User: What chemical problem does this site on the Trichoderma Up-regulated during septation protein 1 domain-containing protein pose for an antibody Fv?

Target: MASILPGRVTEERMMQIRAKSKLREKLVQVVEKVEERLQIVYEQMELLRQRRFEIDRQIITYDQRLRLRGEVQDNMAARKVEADELREQLAVAIHELEDYDDMMQSRAPKHLYSTTPEAGYRY

Starting design: VH: QVQLVQSGAEVKKPGSSVKVSCKASGYVVIFYATSWVRQAPGQGLEYLGIIGFRYGTTNYNEKFKGRVTITADKSTSTAYMELSSLRSEDTAVYYCAREFKLGDFPLDAMDVWGQGTMVTVSS VL: DVVMTQSPLSLPVTLGQPASISCRSSQSLDDDFLPTQLYWFQQRPGQSPRRLIYKVSNRDSGVPDRFSGSGSGTDFTLKISRVEAEDVGVYYCMQGLHFPYTFGQGTKLEIK

This is the structural model for those sequences.
């Protein structure tokens, strides 16, 4: 039992494992940053919807109402474009992380702990 | 290769409970949610509820609120659906499916489905 | 709950001919925040549902280009340009905007 120690992997291999873990952490951080940005855009859009509702309840001239609604509509349109772009970025970031994980699973050093040939893990 | 694998078929008596599992693989579960849908024999599809993996946040179809409980275990990438006080009309195939949400915002729905779990409720 | 109404419920089609399935929602699926959350699923006999179309008109990976989706507001359509034998099954629309998400009754497509 004493001859079975978890640290028998070579130092070079341990360095590779740590480098791969650091890369994965960065990929996760990209996903999380895009999520945060998208959440902020959605919050901005909710505030714009509330602003439009408030404008419709104000006692103002028809021309003033039309101008204020137009400003909100223009800002909302810009936020929708931004949200579309961020949703695409989010999908790409998650896909890249999932591709990374899939690649690492198929490159795991299974031969170190198994004498059985492995098949069916490839794309 | 994104995959959802469900637990096996169940035969239950009226008044009892059933718990169906749904194990996810091939993707990073904390960025997704799992929803549950059922299909009575020869009938259409009925949505039960959803759980997000990151925070365990749930939402239930009011029709089933009080009888359905959905849980998730991040460490095993497994979601569970428990239906209590079973009746004969609960006889159905129960499916899990993957959802993509950001907070309360549905971004992409039900792109991958489990194989289904037949639950039969009979005396 | 939003009611999704499909038409027809039974659709016998001659092999190689086009097919069209209508889906109507009881309230608009237009949204200030999100792309229209309208989805189409295919369920072949004895199988789980499979998503074909997401957000009205986008085909999922591996879905043949003979499938197309269109529509807006409350009226949506799934079209198959040339029906093949493998297309036999039940087709469901689903709205994913207003919780709980709801499905149409299904349209059973059969070869004449």
């Amino acid at each position: 039992m004493a001859s079975i120690l978890p640290g028998r992997v070579t130092e070079e291999r341990m360095m590779q494992i740590r480098a791969k873990s650091k890369l994965r952490e960065k990929l996760v951080q990209v996903v999380e940053k895009v999520e945060e940005r998208l959440q902020i855009v959605y919050e901005q859009m909710e505030l714009l919807r509330q602003r439009r509702f408030e404008i419709d309840r104000q006692i103002i001239t028809y021309d003033q109402r039309l101008r204020l609604r137009g400003e909100v509509q223009d800002n909302m349109a810009a936020r929708k474009v931004e949200a579309d772009e961020l949703r695409e970025q989010l999908a790409v970031a998650i896909h890249e992380l999932e591709d990374y994980d899939d690649m690492m699973q198929s490159r795991a050093p299974k031969h170190l702990y198994s004498t059985t040939p492995e098949a069916g893990y490839r794309y | 290769q994104v995959q959802l694998v469900q637990s096996g078929a169940e035969v239950k008596k009226p008044g009892s409970s059933v718990k169906v599992s749904c194990k996810a693989s091939g993707y990073v579960v904390i960025f997704y949610a799992t929803s549950w849908v059922r299909q009575a024999p020869g009938q259409g599809l009925e949505y039960l509820g959803i759980i997000g993996f990151r925070y365990g946040t749930t939402n239930y179809n009011e029709k089933f609120k009080g009888r359905v409980t959905i849980t998730a275990d991040k460490s095993t990438s497994t979601a569970y659906m428990e239906l209590s006080s079973l009746r004969s009309e609960d006889t159905a195939v129960y499916y899990c499916a993957r959802e993509f949400k950001l907070g309360d915002f549905p971004l992409d729905a039900m792109d991958v489905w489990g194989q289904g779990t037949m639950v039969t409720v009979s005396s | 709950d939003v009611v999704m109404t499909q038409s027809p419920l039974s659709l016998p089609v001659t092999l190689g001919q086009p097919a069209s399935i209508s889906c109507r929602s009881s309230q608009s699926l237009d949204d200030d925040f999100l792309p229209t959350q309208l989805y189409w699923f295919q369920q072949r006999p004895g199988q789980s549902p499979r998503r074909l179309i997401y957000k009205v008109s986008n085909r999922d990976s591996g879905v043949p280009d003979r499938f197309s989706g269109s529509g807006s507001g409350t009226d949506f359509t799934l079209k198959i340009s040339r029906v093949e034998a493998e297309d036999v099954g039940v087709y469901y629309c689903m709205q994913g905007l207003h919780f709980p998400y709801t499905f149409g009754q299904g349209t059973k497509l059969e070869i004449k």

Model: Its helices mix hydrophobic side chains with glutamates and arginines, so a binder must cover nonpolar surface while accommodating the charges beside it. All structures and outcomes here are computed, with no experimental check. Numbering runs sequentially along each chain.

User: Does heavy-chain leucine 107 to phenylalanine hurt binding?

Model: Yes, predicted binding suffers badly. Leu107, in CDR-H3, rests against target Tyr42, and the variant has no reliable pose. The larger ring may not fit there.

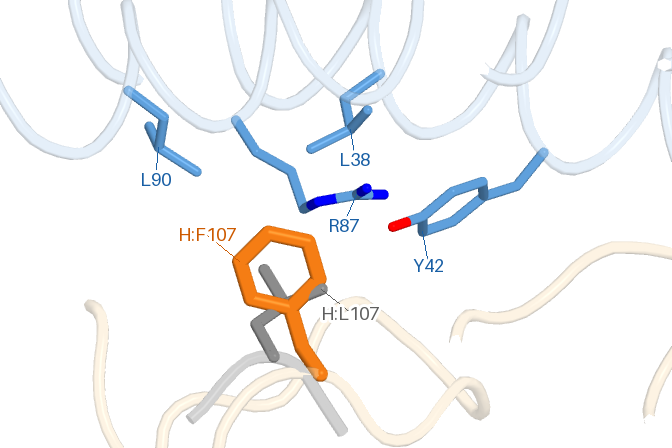
Heavy-chain leucine 107 (gray) to phenylalanine (orange), with target Leu38, Tyr42, Arg87 and Leu90 (blue). Throughout, dashed lines are the polar contacts of just the one model drawn; the text counts only contacts that most of the models share.

User: Explain briefly how light-chain phenylalanine 33 to glutamate changes binding.

Model: It sharply erodes predicted binding. This CDR-L1 ring lies against target Met45, Glu46 and Arg49; with glutamate, docking becomes uncertain. A carboxylate probably covers methionine poorly and repels Glu46.

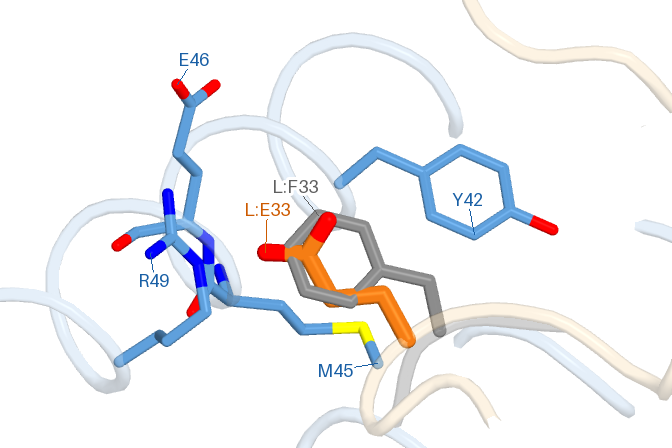
Light-chain phenylalanine 33 to glutamate, with target Met45, Glu46 and Arg49.

User: What's the effect of heavy-chain valine 28 to asparagine?

Model: Negative, strongly so in the prediction. This CDR-H1 valine touches target Leu97 and Glu98, while the variant finds no convincing placement. A polar amide is likely a poor partner for leucine.

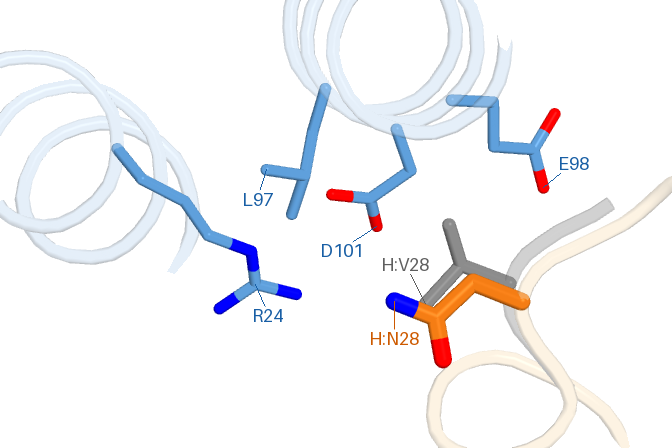
Heavy-chain valine 28 to asparagine, with target Leu97 and Glu98.

User: Does heavy-chain phenylalanine 105 to tyrosine hurt binding?

Model: No, it helps predicted binding, and this variant becomes the parent, the design that subsequent changes build on. Either ring in CDR-H3 meets target Tyr42. The added hydroxyl may suit polar neighbors such as target Glu46.

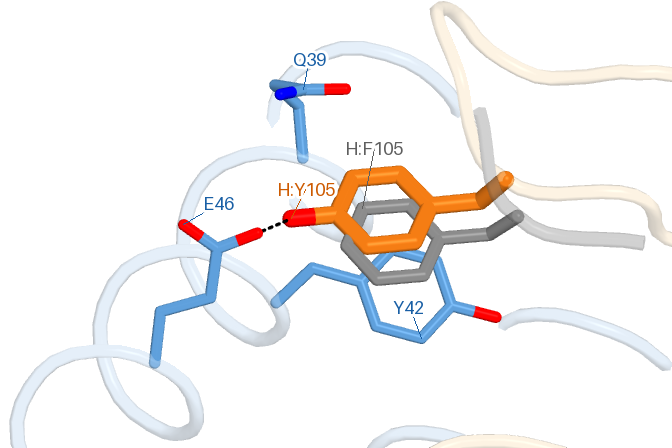
Heavy-chain phenylalanine 105 to tyrosine, with target Gln39, Tyr42 and Glu46.

User: How does heavy-chain aspartate 108 to valine change binding?

Model: It severely erodes modelled binding, leaving no dependable pose. Asp108, in CDR-H3, has no stable target contact, so the contacts don't explain the loss.

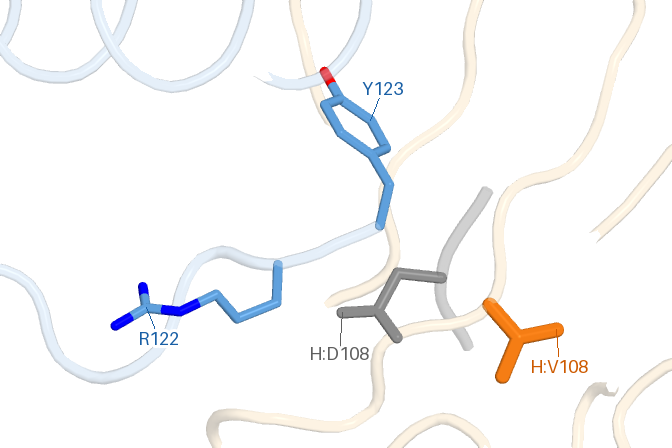
Heavy-chain aspartate 108 to valine, with target Arg122 and Tyr123.

User: What's the effect of light-chain serine 61 to phenylalanine?

Model: Neutral, as computed, so the parent stays. Neither side chain at this CDR-L2 position consistently reaches the target.

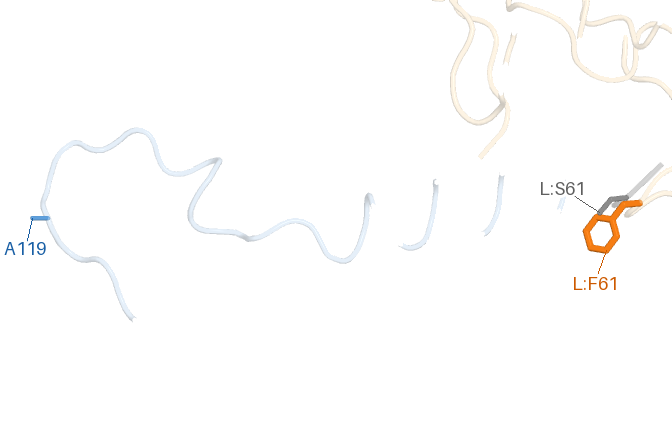
Light-chain serine 61 to phenylalanine, with target Ala119.

User: Do light-chain aspartate 32 to glutamine and tyrosine 54 to lysine together hurt binding?

Model: Yes, they hurt predicted binding. Asp32, in CDR-L1, forms a salt bridge with target Arg52; glutamine only grazes target Met45, Arg49, Met76 and Lys80 in a shifted pose. Framework position 54 makes no lasting contact either way. The lost bridge is a plausible cause, but neither change is isolated.

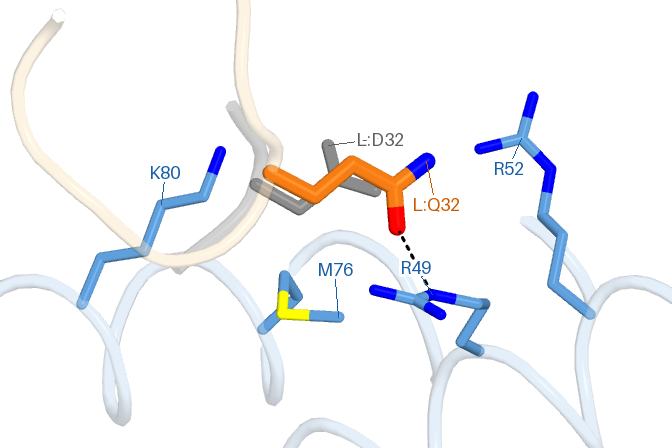
Light-chain aspartate 32 to glutamine, with target Arg49, Arg52, Met76 and Lys80.

User: Explain how heavy-chain leucine 102 to arginine, with light-chain phenylalanine 33 to leucine, changes binding.

Model: The pair greatly weakens predicted binding. Leu102, in CDR-H3, nestles among target Glu35, Leu38, Gln39 and Tyr42, while Phe33 covers the patch around target Met45. The variant cannot be placed reliably. Arginine may be too long and polar for leucine's spot, though either change could be responsible.

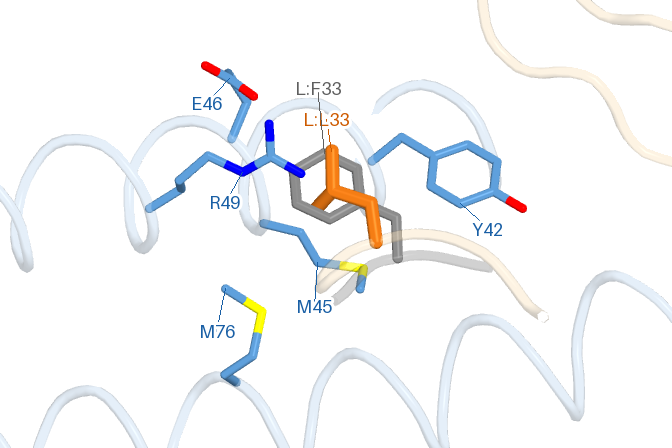
Light-chain phenylalanine 33 to leucine, with target Tyr42, Met45, Glu46 and Arg49.

User: What's the effect of heavy-chain aspartate 108 to methionine plus light-chain serine 61 to phenylalanine?

Model: Neutral in the prediction, and neither is kept. Methionine reaches target Tyr123, light-chain Lys55 gains a hydrogen bond to the backbone of target Arg122, and position 61 stays unengaged. The new contacts bring no net benefit, but heavy-chain position 108 apparently needn't be acidic.

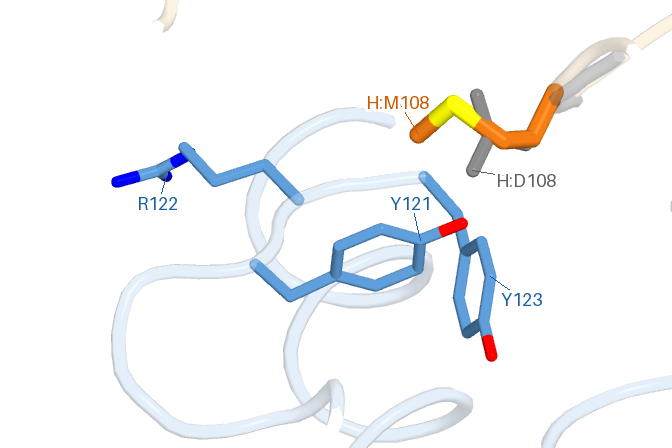
Heavy-chain aspartate 108 to methionine, with target Arg122 and Tyr123.

User: Does light-chain phenylalanine 33 to tryptophan hurt binding?

Model: Yes, modelled binding falls. Tryptophan keeps phenylalanine's partners and adds target Tyr42, while heavy-chain Tyr105 picks up target Gln39. These gains don't explain the decline; the bulkier ring may sit awkwardly.

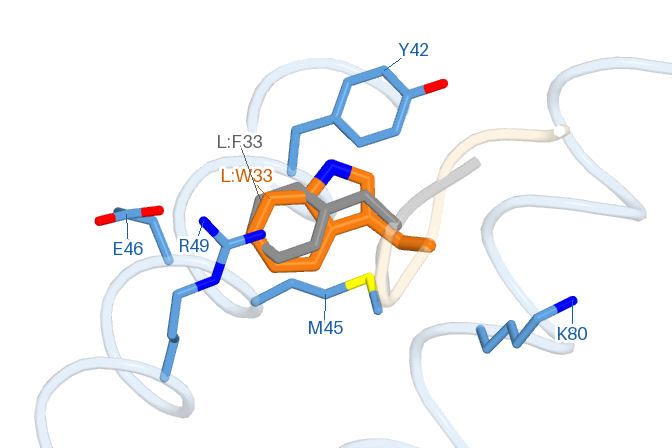
Light-chain phenylalanine 33 to tryptophan, with target Tyr42, Met45, Glu46 and Arg49.

User: How do heavy-chain arginine 54 to lysine and phenylalanine 100 to glutamine change binding?

Model: They boost predicted binding, and both enter the parent. In CDR-H2, arginine pairs with target Glu35, whereas lysine bridges both Glu32 and Glu35. In CDR-H3, phenylalanine presses against target Leu90 and Ile94, which glutamine merely brushes.

The pose moves too: heavy-chain Phe31 trades target Ile94 for Glu32, light-chain Asp32 meets target Met76, and heavy-chain Val28 loses a backbone hydrogen bond to target Glu98. Better charge pairing may outweigh the lost packing, but neither change can take the credit alone.

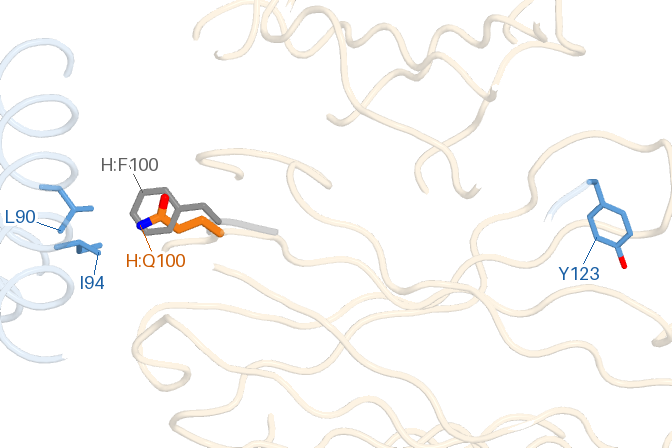
Heavy-chain phenylalanine 100 to glutamine, with target Leu90, Ile94 and Tyr123.

User: What's the effect of heavy-chain phenylalanine 31 to tryptophan?

Model: Negative, by a wide computed margin. Phe31, in CDR-H1, contacts target Val31, Glu32, Glu35 and Leu97. Tryptophan adds target Val28 and Ile94, and heavy-chain Val28 regains its hold on target Glu98. The contacts don't account for the drop, although the larger ring could strain the fit.

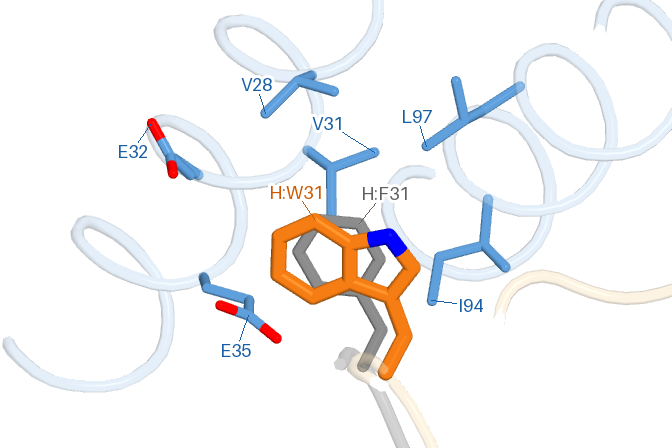
Heavy-chain phenylalanine 31 to tryptophan, with target Val28, Val31, Ile94 and Leu97.

User: Does heavy-chain leucine 102 to aspartate hurt binding?

Model: Yes, it badly hurts predicted binding, and no trustworthy pose emerges. Aspartate presumably sacrifices leucine's packing with target Leu38 and Tyr42 while putting negative charge beside target Glu35.

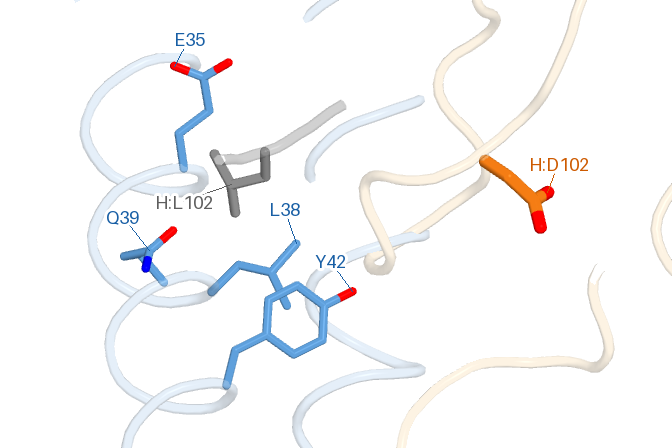
Heavy-chain leucine 102 to aspartate, overlaid on the parent's pose, with target Glu35, Leu38, Gln39 and Tyr42.

User: Explain briefly how light-chain phenylalanine 33 to isoleucine changes binding.

Model: It boosts modelled binding and is carried forward. Isoleucine keeps target Met45 and Glu46 and exchanges Arg49 for Tyr42. As the pose adjusts, heavy-chain Leu107 leaves target Arg87, and light-chain Asp32 leaves target Met76. A compact, branched hydrophobic group seems to fit this patch better than a ring.

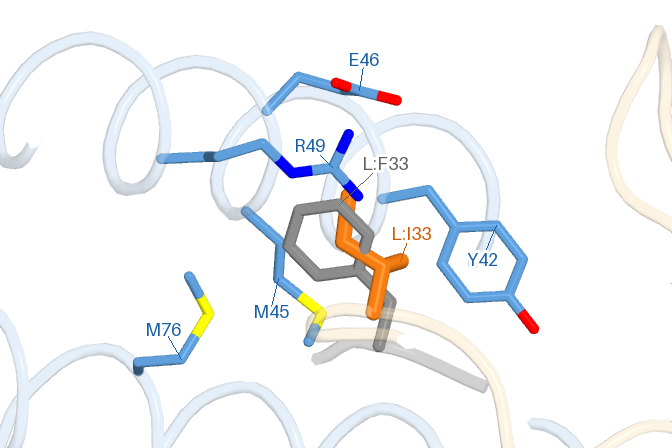
Light-chain phenylalanine 33 to isoleucine, with target Tyr42, Met45, Glu46 and Arg49.

User: What's the effect of heavy-chain tyrosine 32 to leucine plus tyrosine 105 to asparagine?

Model: Strongly negative in the prediction. Tyr32, in CDR-H1, leans on target Ile94, which leucine only skims. Asn105 still touches target Tyr42 but lacks the hydrogen bond from the parent's Tyr105 to target Glu46. In the altered pose, heavy-chain Lys54 loses its salt bridge to target Glu32, while heavy-chain Arg98 gains one to target Glu98. Both replacements may be too short, but their effects can't be separated.

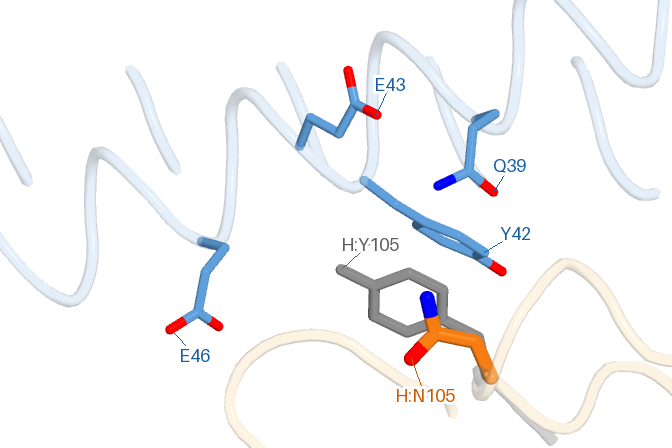
Heavy-chain tyrosine 105 to asparagine, with target Tyr42 and Glu46.

User: Does heavy-chain phenylalanine 31 to asparagine hurt binding?

Model: Yes, expected binding weakens. Asparagine touches target Ile94 in place of Val31, Glu32, Glu35 and Leu97, and heavy-chain Lys54 loses target Glu32. Heavy-chain Val28 and Leu107 gain packing against target Glu98 and Arg87, respectively. The small amide probably cannot span the surface that phenylalanine covers.

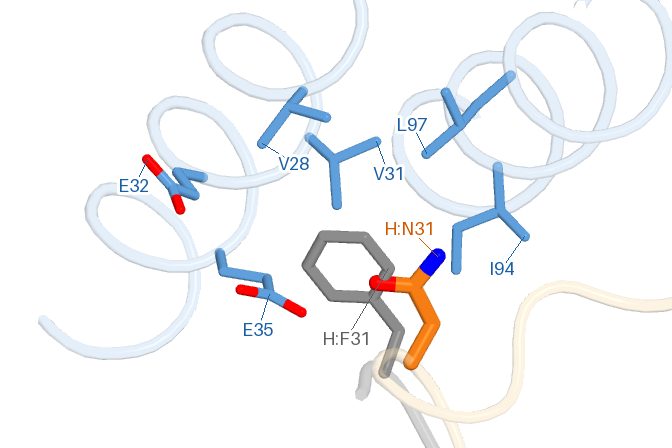
Heavy-chain phenylalanine 31 to asparagine, with target Val31, Glu32, Ile94 and Leu97.

User: Which variant ranks highest, and what does this target want?

Model: The one combining heavy-chain Lys54, Gln100 and Tyr105 with light-chain Ile33. Its interface is confidently modelled, and it is predicted to bind far better than the start.

Final design: VH: QVQLVQSGAEVKKPGSSVKVSCKASGYVVIFYATSWVRQAPGQGLEYLGIIGFKYGTTNYNEKFKGRVTITADKSTSTAYMELSSLRSEDTAVYYCAREQKLGDYPLDAMDVWGQGTMVTVSS VL: DVVMTQSPLSLPVTLGQPASISCRSSQSLDDDILPTQLYWFQQRPGQSPRRLIYKVSNRDSGVPDRFSGSGSGTDFTLKISRVEAEDVGVYYCMQGLHFPYTFGQGTKLEIK

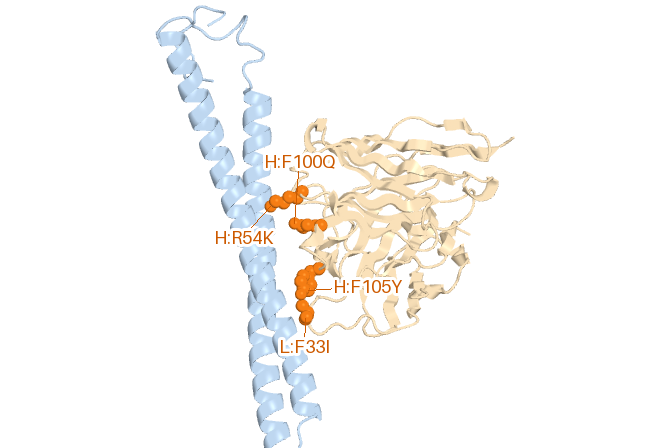
The final complex, with the target pale blue, the binder pale orange and the changed side chains as orange spheres.

The predictions favor a hydrophobic cluster around target Tyr42: heavy-chain Leu102, Tyr105 and Leu107, with light-chain Ile33 and Leu34. The Tyr105 hydroxyl also bonds to target Glu46. A second patch, around target Val31, Ile94 and Leu97, takes heavy-chain Val28 and the rings of Phe31 and Tyr32. Complementary charges flank these, with heavy-chain Lys54 meeting target Glu32, and light-chain Asp31 and Asp32 meeting target Arg49 and Arg52.

They disfavor acids at heavy-chain 102 and light-chain 33, asparagine at heavy-chain 28 and 31, and extra bulk at heavy-chain 31 and 107 or light-chain 33. A hydrophobic side chain of matching size appears to serve better than a larger one that touches more of the target.